Engineer: The target is a universal stress protein from Bradyrhizobium sp.

Target sequence: MATQRRSYETGHRPKCLVIVDDSAEADRAVYYASRWAVRSGGGVVMLRIIETEDQNQQWLGVADIMRAEAYEEANTALDRAAGRANGIAAITPERAIREGDPIEQILAAIDEDNDIAMLVLAA

Starting binder sequence: EIKRIRVKFDKFTYELLKKLAERGGLRVLVINLDDDDEYIDRLIPIDNVEFLSDGTVDAPEVDLDQ

Analyst: Every structure and outcome here comes from computational prediction, and nothing has been measured.

Engineer: What does Leu26Ile + Arg27Lys do to the starting binder?

Analyst: It is predicted to be neutral. In the binder's loop, Ile26 keeps leucine's contacts with target Ile110, Ala117 and Met118 but misses Ile116. Lys27, on the second strand, retains the backbone hydrogen bonds to target Ala117 and Leu119, which need no particular side chain, and still lies against Met118. The starting design remains the running best.

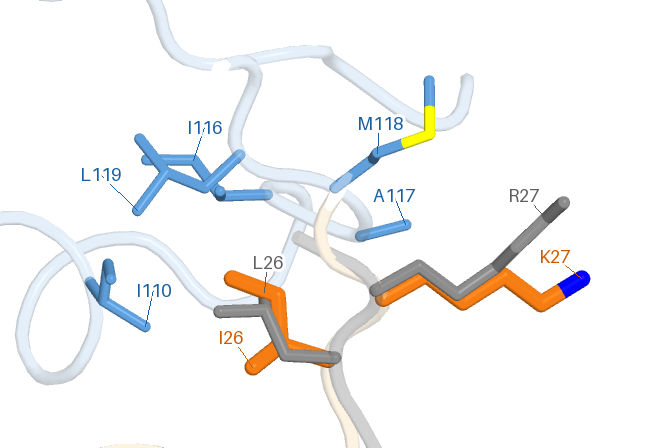
Leu26Ile + Arg27Lys near target Ile110, Ile116, Ala117, Met118 and Leu119, with old side chains gray, new ones orange and target residues blue. Here and below, any dashes link polar atoms that lie close in one sampled model; the text goes by what most predictions agree on, which may be fewer bonds.

Engineer: How does Ile31Pro + Asp47Glu fare?

Analyst: This mutant ranks lower. Binder Ile31, on the second strand, touches target Arg28, Ala29 and Val120 and forms backbone hydrogen bonds with Leu121 and Ala123. Proline loses all of that and meets target Tyr32 instead. It has no backbone NH to donate, so disrupted strand pairing is the likely cause, though the substitutions are not separated. Loop position 47 has no stable target contact either way.

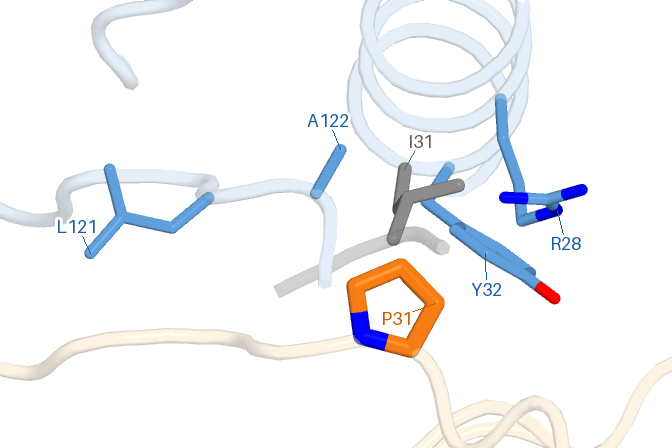
Ile31Pro, with the old binder laid onto the new pose, near target Arg28, Tyr32, Leu121 and Ala122.

Engineer: And Glu15Asn + Arg23Gln, in the binder's first helix?

Analyst: The ranking hardly moves. Position 15 only grazes target Ile103 with either residue. Arg23 contacts target Ala2 and Leu107 and forms a salt bridge with Asp111, whereas uncharged glutamine just brushes Leu107. That salt bridge appears dispensable here.

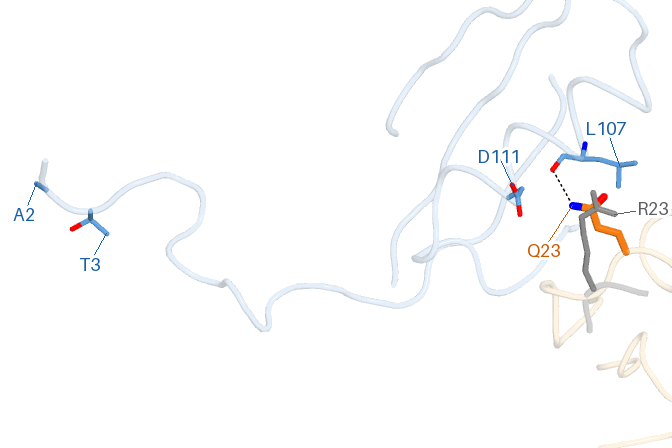
Arg23Gln with target Ala2, Thr3, Leu107 and Asp111.

Engineer: What about Ile31Arg + Tyr39Thr?

Analyst: That pair is predicted to be neutral. Arg31 gives up isoleucine's side-chain packing but keeps the backbone hydrogen bonds to target Leu121 and Ala123. On the binder's third strand, Thr39 loses tyrosine's contact with target Arg28. Set beside the proline mutant, this suggests that the backbone pairing at 31 matters more than the packing.

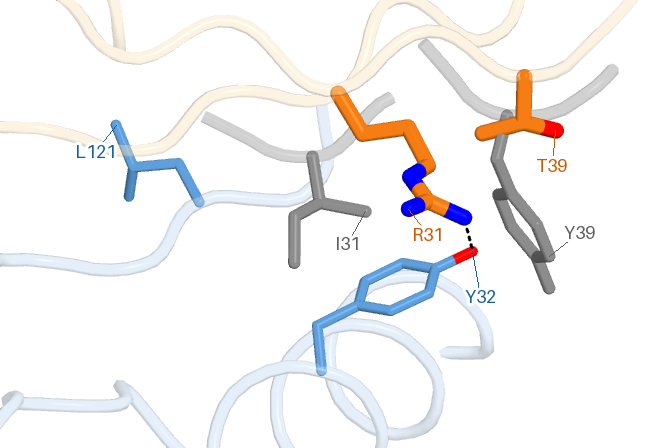
Ile31Arg + Tyr39Thr, with the old binder laid onto the new pose, near target Tyr32 and Leu121.

Engineer: Where does Leu33Lys + Phe51Leu land?

Analyst: It ranks higher and becomes the running best. Position 33, on the binder's second strand, only skims target Glu25 before and after, and position 51, on the fourth, has no lasting target contact. Elsewhere, contact with target Met118 passes from binder Arg27 to Leu29. Lysine may suit the acidic Glu25 better than leucine does, but no salt bridge appears, and neither substitution can be credited alone.

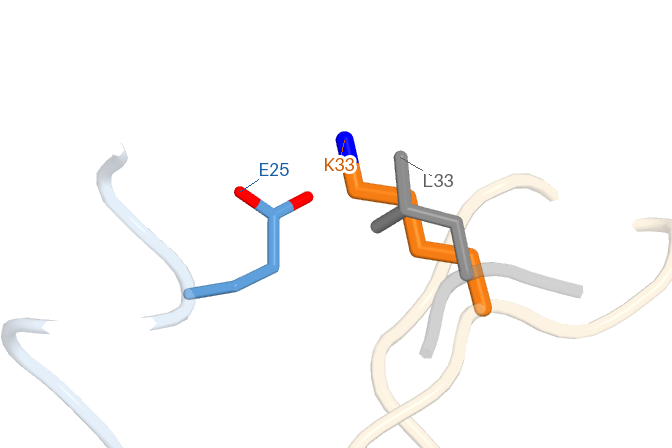
Leu33Lys beside target Glu25.

Engineer: With those carried forward, what does Leu43Ala do?

Analyst: It is predicted to be deleterious. Leu43, on the binder's third strand, has only a glancing contact with target Met118, and alanine has none that persists. Other contacts rearrange: binder Leu16 loses target Leu107 and binder Val28 loses Leu119, while Leu26 and Arg27 gain Met118. The leucine may help support the binder's own shape.

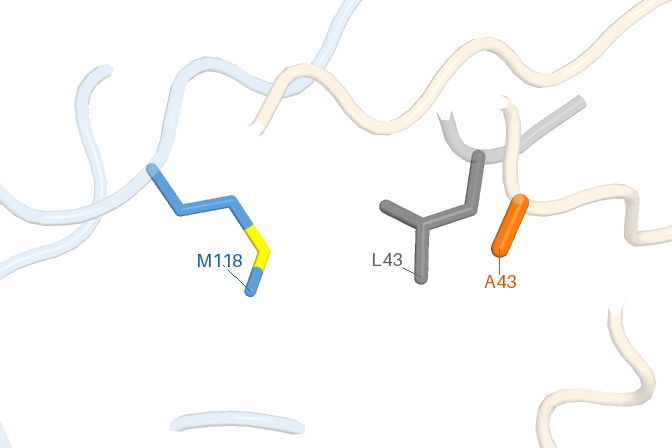
Leu43Ala beside target Met118.

Engineer: What happens with Gly24Glu + Asn32Leu?

Analyst: The mutant ranks lower than the running best. In the loop after the binder's first helix, Glu24 gains a faint contact with target Arg5. On the second strand, Leu32 loses asparagine's contact with target Ala123. Binder Leu16 and Lys19 also slip from target Leu107 and Ile103, respectively. The loop may need glycine's flexibility, or leucine may fit poorly at 32; the pair leaves that open.

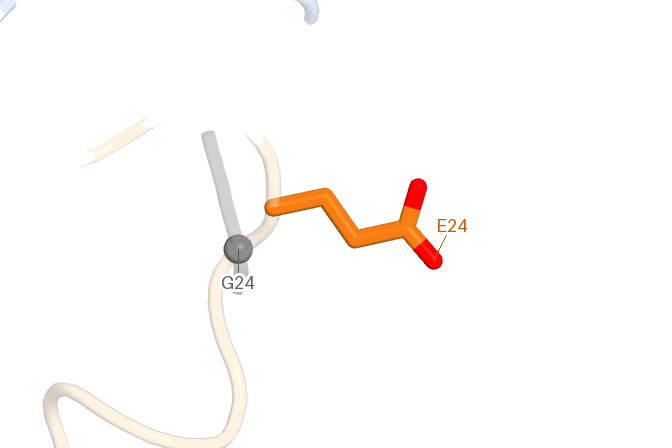
Gly24Glu, with no target residue close enough to be drawn.

Engineer: How about Asp36Lys + Leu64Ile?

Analyst: These are predicted to be beneficial, and both join the running best. The contacts offer little explanation. Binder loop position 36 makes no consistent target contact, and position 64, near the binder's C-terminus, lightly touches target Tyr32 and Arg39 as either residue. Reversing a charge in the binder's acidic loop might ease internal repulsion, but that is conjecture.

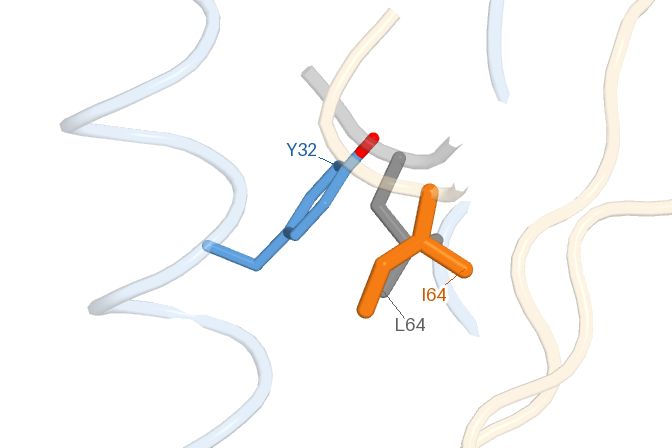
Leu64Ile beside target Tyr32.

Engineer: What is the result for Arg23Asn + Val28Ala?

Analyst: It ranks far lower. Asn23 loses the salt bridge to target Asp111 and scarcely reaches Leu107. On the binder's second strand, Val28 nestles against target Leu119 and Leu121, while alanine only grazes Met118 and Leu119. Binder Ile31 also loses target Ala29 and Val120. Since the earlier glutamine mutant tolerates losing the salt bridge, the missing hydrophobic bulk at 28 is the stronger suspect, though it is not isolated.

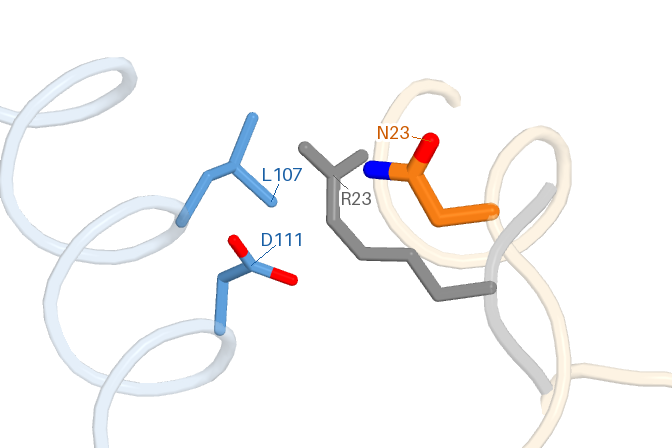
Arg23Asn with target Leu107 and Asp111.

Engineer: And Leu26Ile + Asn32Thr?

Analyst: The combination is predicted to be deleterious. Binder Ile26 trades target Ile116 for Met118, and Thr32 makes only slight contact with target Ala123. Binder Asp65 gains a salt bridge to target Arg39, but Leu16 and Val28 lose target Leu107 and Leu119, respectively. Either substitution could be responsible.

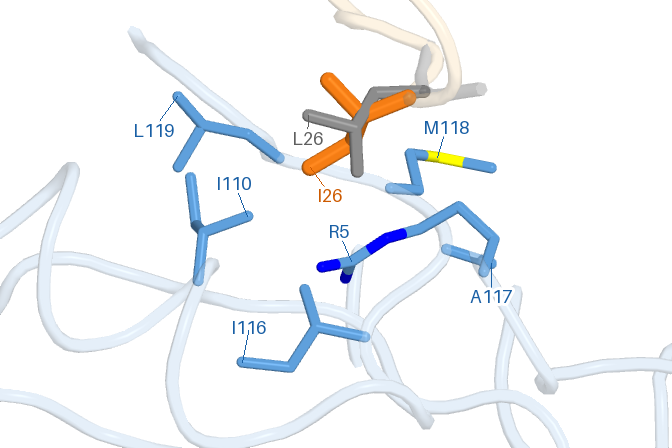
Leu26Ile among target Arg5, Ile110, Ile116, Ala117, Met118 and Leu119.

Engineer: What does Leu26Ile do by itself?

Analyst: It ranks lower. Again binder position 26 keeps target Ile110 and Ala117 and exchanges Ile116 for Met118. Isoleucine branches closer to the backbone, which may suit this loop less well. Yet it is neutral alongside Arg27Lys in the starting design, so the cost seems to depend on context.

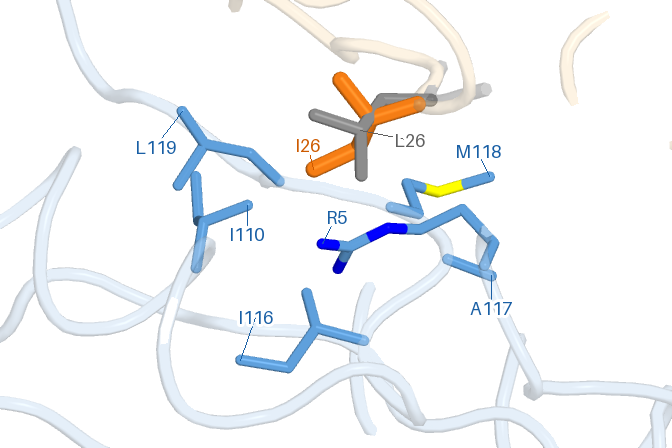
Leu26Ile as a single substitution, with target Arg5, Ile110, Ile116, Ala117, Met118 and Leu119.

Engineer: How does Arg42Tyr compare?

Analyst: It ranks about level with the running best and is not kept. Neither side chain at this position on the binder's third strand engages the target consistently, which may be why the swap is tolerated. Binder Leu26 loses target Ile116 here too, so that contact alone does not seem decisive.

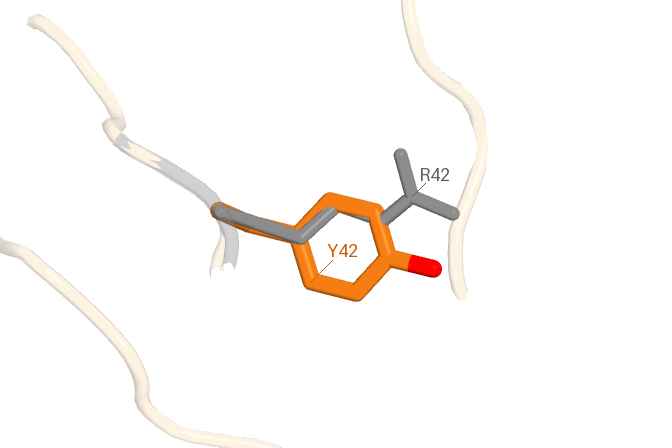
Arg42Tyr, with no target residue near enough to be drawn.

Engineer: What comes of Phe12Trp + Leu16Phe?

Analyst: This mutant is predicted to be strongly deleterious. Both positions lie in the binder's first helix. Phe12 rests against target Pro102 and Ile103, and tryptophan loses that seat. Phe16 keeps leucine's contacts with target Ile103, Ile106, Leu107 and Leu121 and adds Leu119, while binder Val28 loses Leu119. The larger rings may overcrowd this hydrophobic patch, although their separate effects are unknown.

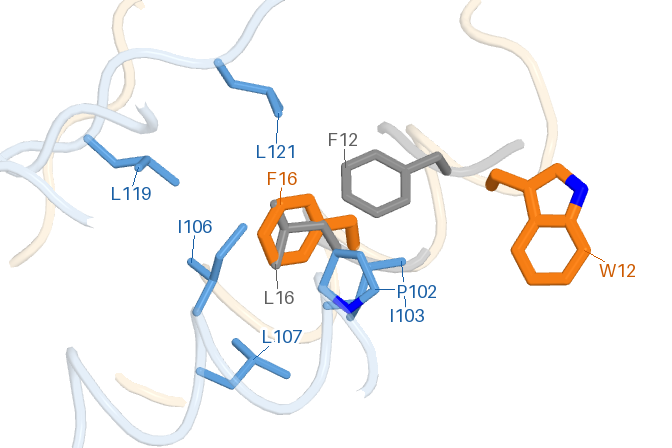
Phe12Trp + Leu16Phe with target Pro102, Ile103, Ile106, Leu107, Leu119 and Leu121.

Engineer: And Leu29Val?

Analyst: It ranks far lower, and the contacts do not show why. On the binder's second strand, valine keeps the backbone hydrogen bonds to target Leu119 and Leu121, still touches Tyr32 and Val120, and adds Met118. Perhaps the shorter side chain fills the space between those target residues less completely.

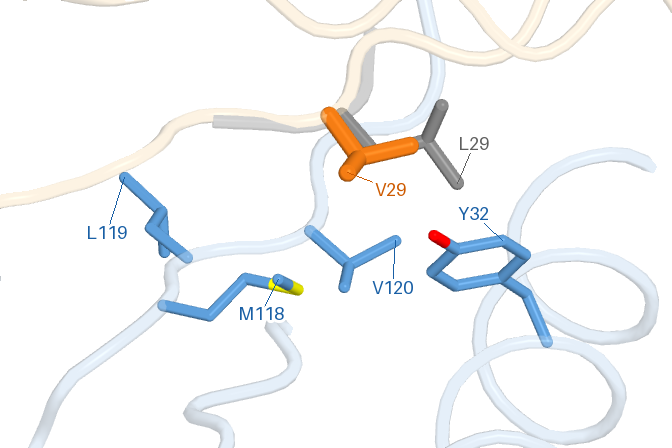
Leu29Val among target Tyr32, Met118, Leu119 and Val120.

Engineer: What about Ile31Phe + Asn32Leu?

Analyst: The pair is predicted to be strongly deleterious. Binder Phe31 preserves the backbone hydrogen bonds but leaves target Glu25, Arg28, Ala29 and Val120 for Tyr32. Binder Leu32 hardly meets target Ala123. The arginine mutant loses packing at 31 without penalty, so lost packing alone is an unlikely explanation. The rigid ring may fit badly, or the cost may come from Asn32Leu, which also appears in an earlier lower-ranking mutant.

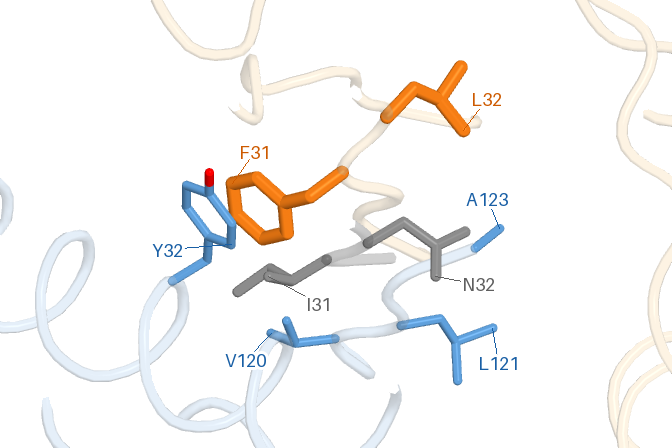
Ile31Phe + Asn32Leu, with the old binder laid onto the new pose, near target Tyr32, Val120, Leu121 and Ala123.

Engineer: How does Asn32Thr fare alone?

Analyst: It ranks higher and becomes the running best. Binder Thr32 sits against target Ala123 as asparagine does, while binder Leu26 loses target Ile116 and Ile31 loses Val120, so the contacts do not account for the gain. Threonine favors strand conformations more than asparagine and may steady the pairing. The result also points to Leu26Ile as the liability in their combined mutant.

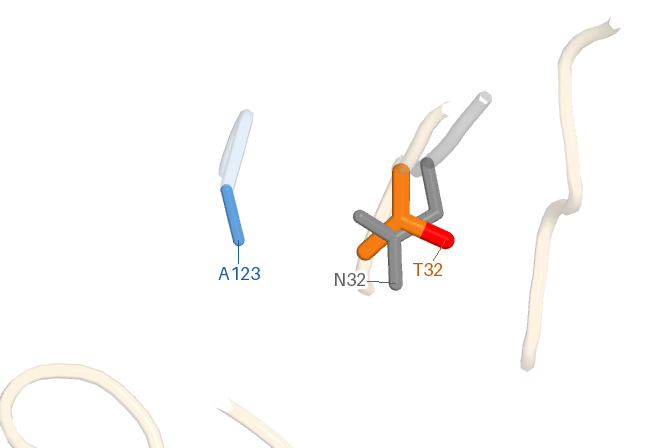
Asn32Thr beside target Ala123.

Engineer: Which design is best overall?

Analyst: The one carrying Asn32Thr + Leu33Lys + Asp36Lys + Phe51Leu + Leu64Ile. It ranks far higher than the start, and its interface is predicted with confidence.

Its sequence: EIKRIRVKFDKFTYELLKKLAERGGLRVLVITKDDKDEYIDRLIPIDNVELLSDGTVDAPEVDIDQ

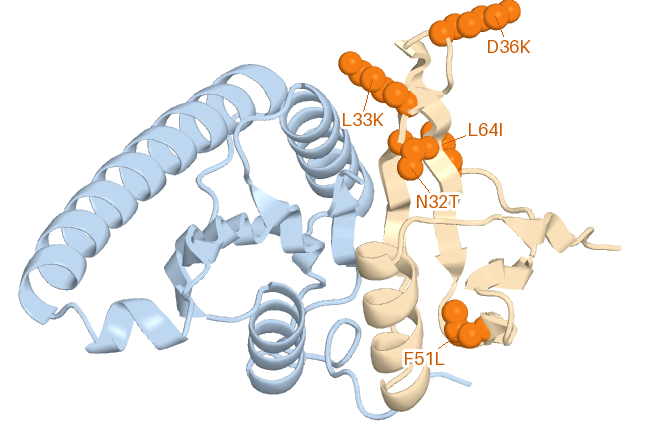
The whole final complex, with the target pale blue, the binder pale orange and side chains that differ from the start as orange spheres.

Engineer: What does this target want from a binder?

Analyst: The predictions favor a strand that pairs with the target's backbone, through binder positions 27, 29 and 31 against target Ala117, Leu119, Leu121 and Ala123. Along it they favor valine at 28 against target Leu119, leucine at 29 against target Tyr32 and Val120, and threonine at 32 against Ala123. Isoleucine is retained at 31, though arginine is tolerated together with Tyr39Thr.

Beside the strand, binder Phe12, Leu16 and Leu20 cover the target's hydrophobic patch of Pro102, Ile103, Ile106 and Leu107, and leucine is favored at binder positions 26 and 43. At the edges, binder Arg23 pairs with target Asp111, though that bridge seems optional, binder Asp41 pairs with target Arg28, and binder Lys33 meets target Glu25.

The predictions argue against shortening binder Leu29 or Leu43 and against isoleucine at 26 in the improved design. Less certainly, since these come in pairs, they disfavor proline or phenylalanine at 31, leucine at 32, alanine at 28, glutamate at 24, and larger aromatic side chains at 12 and 16.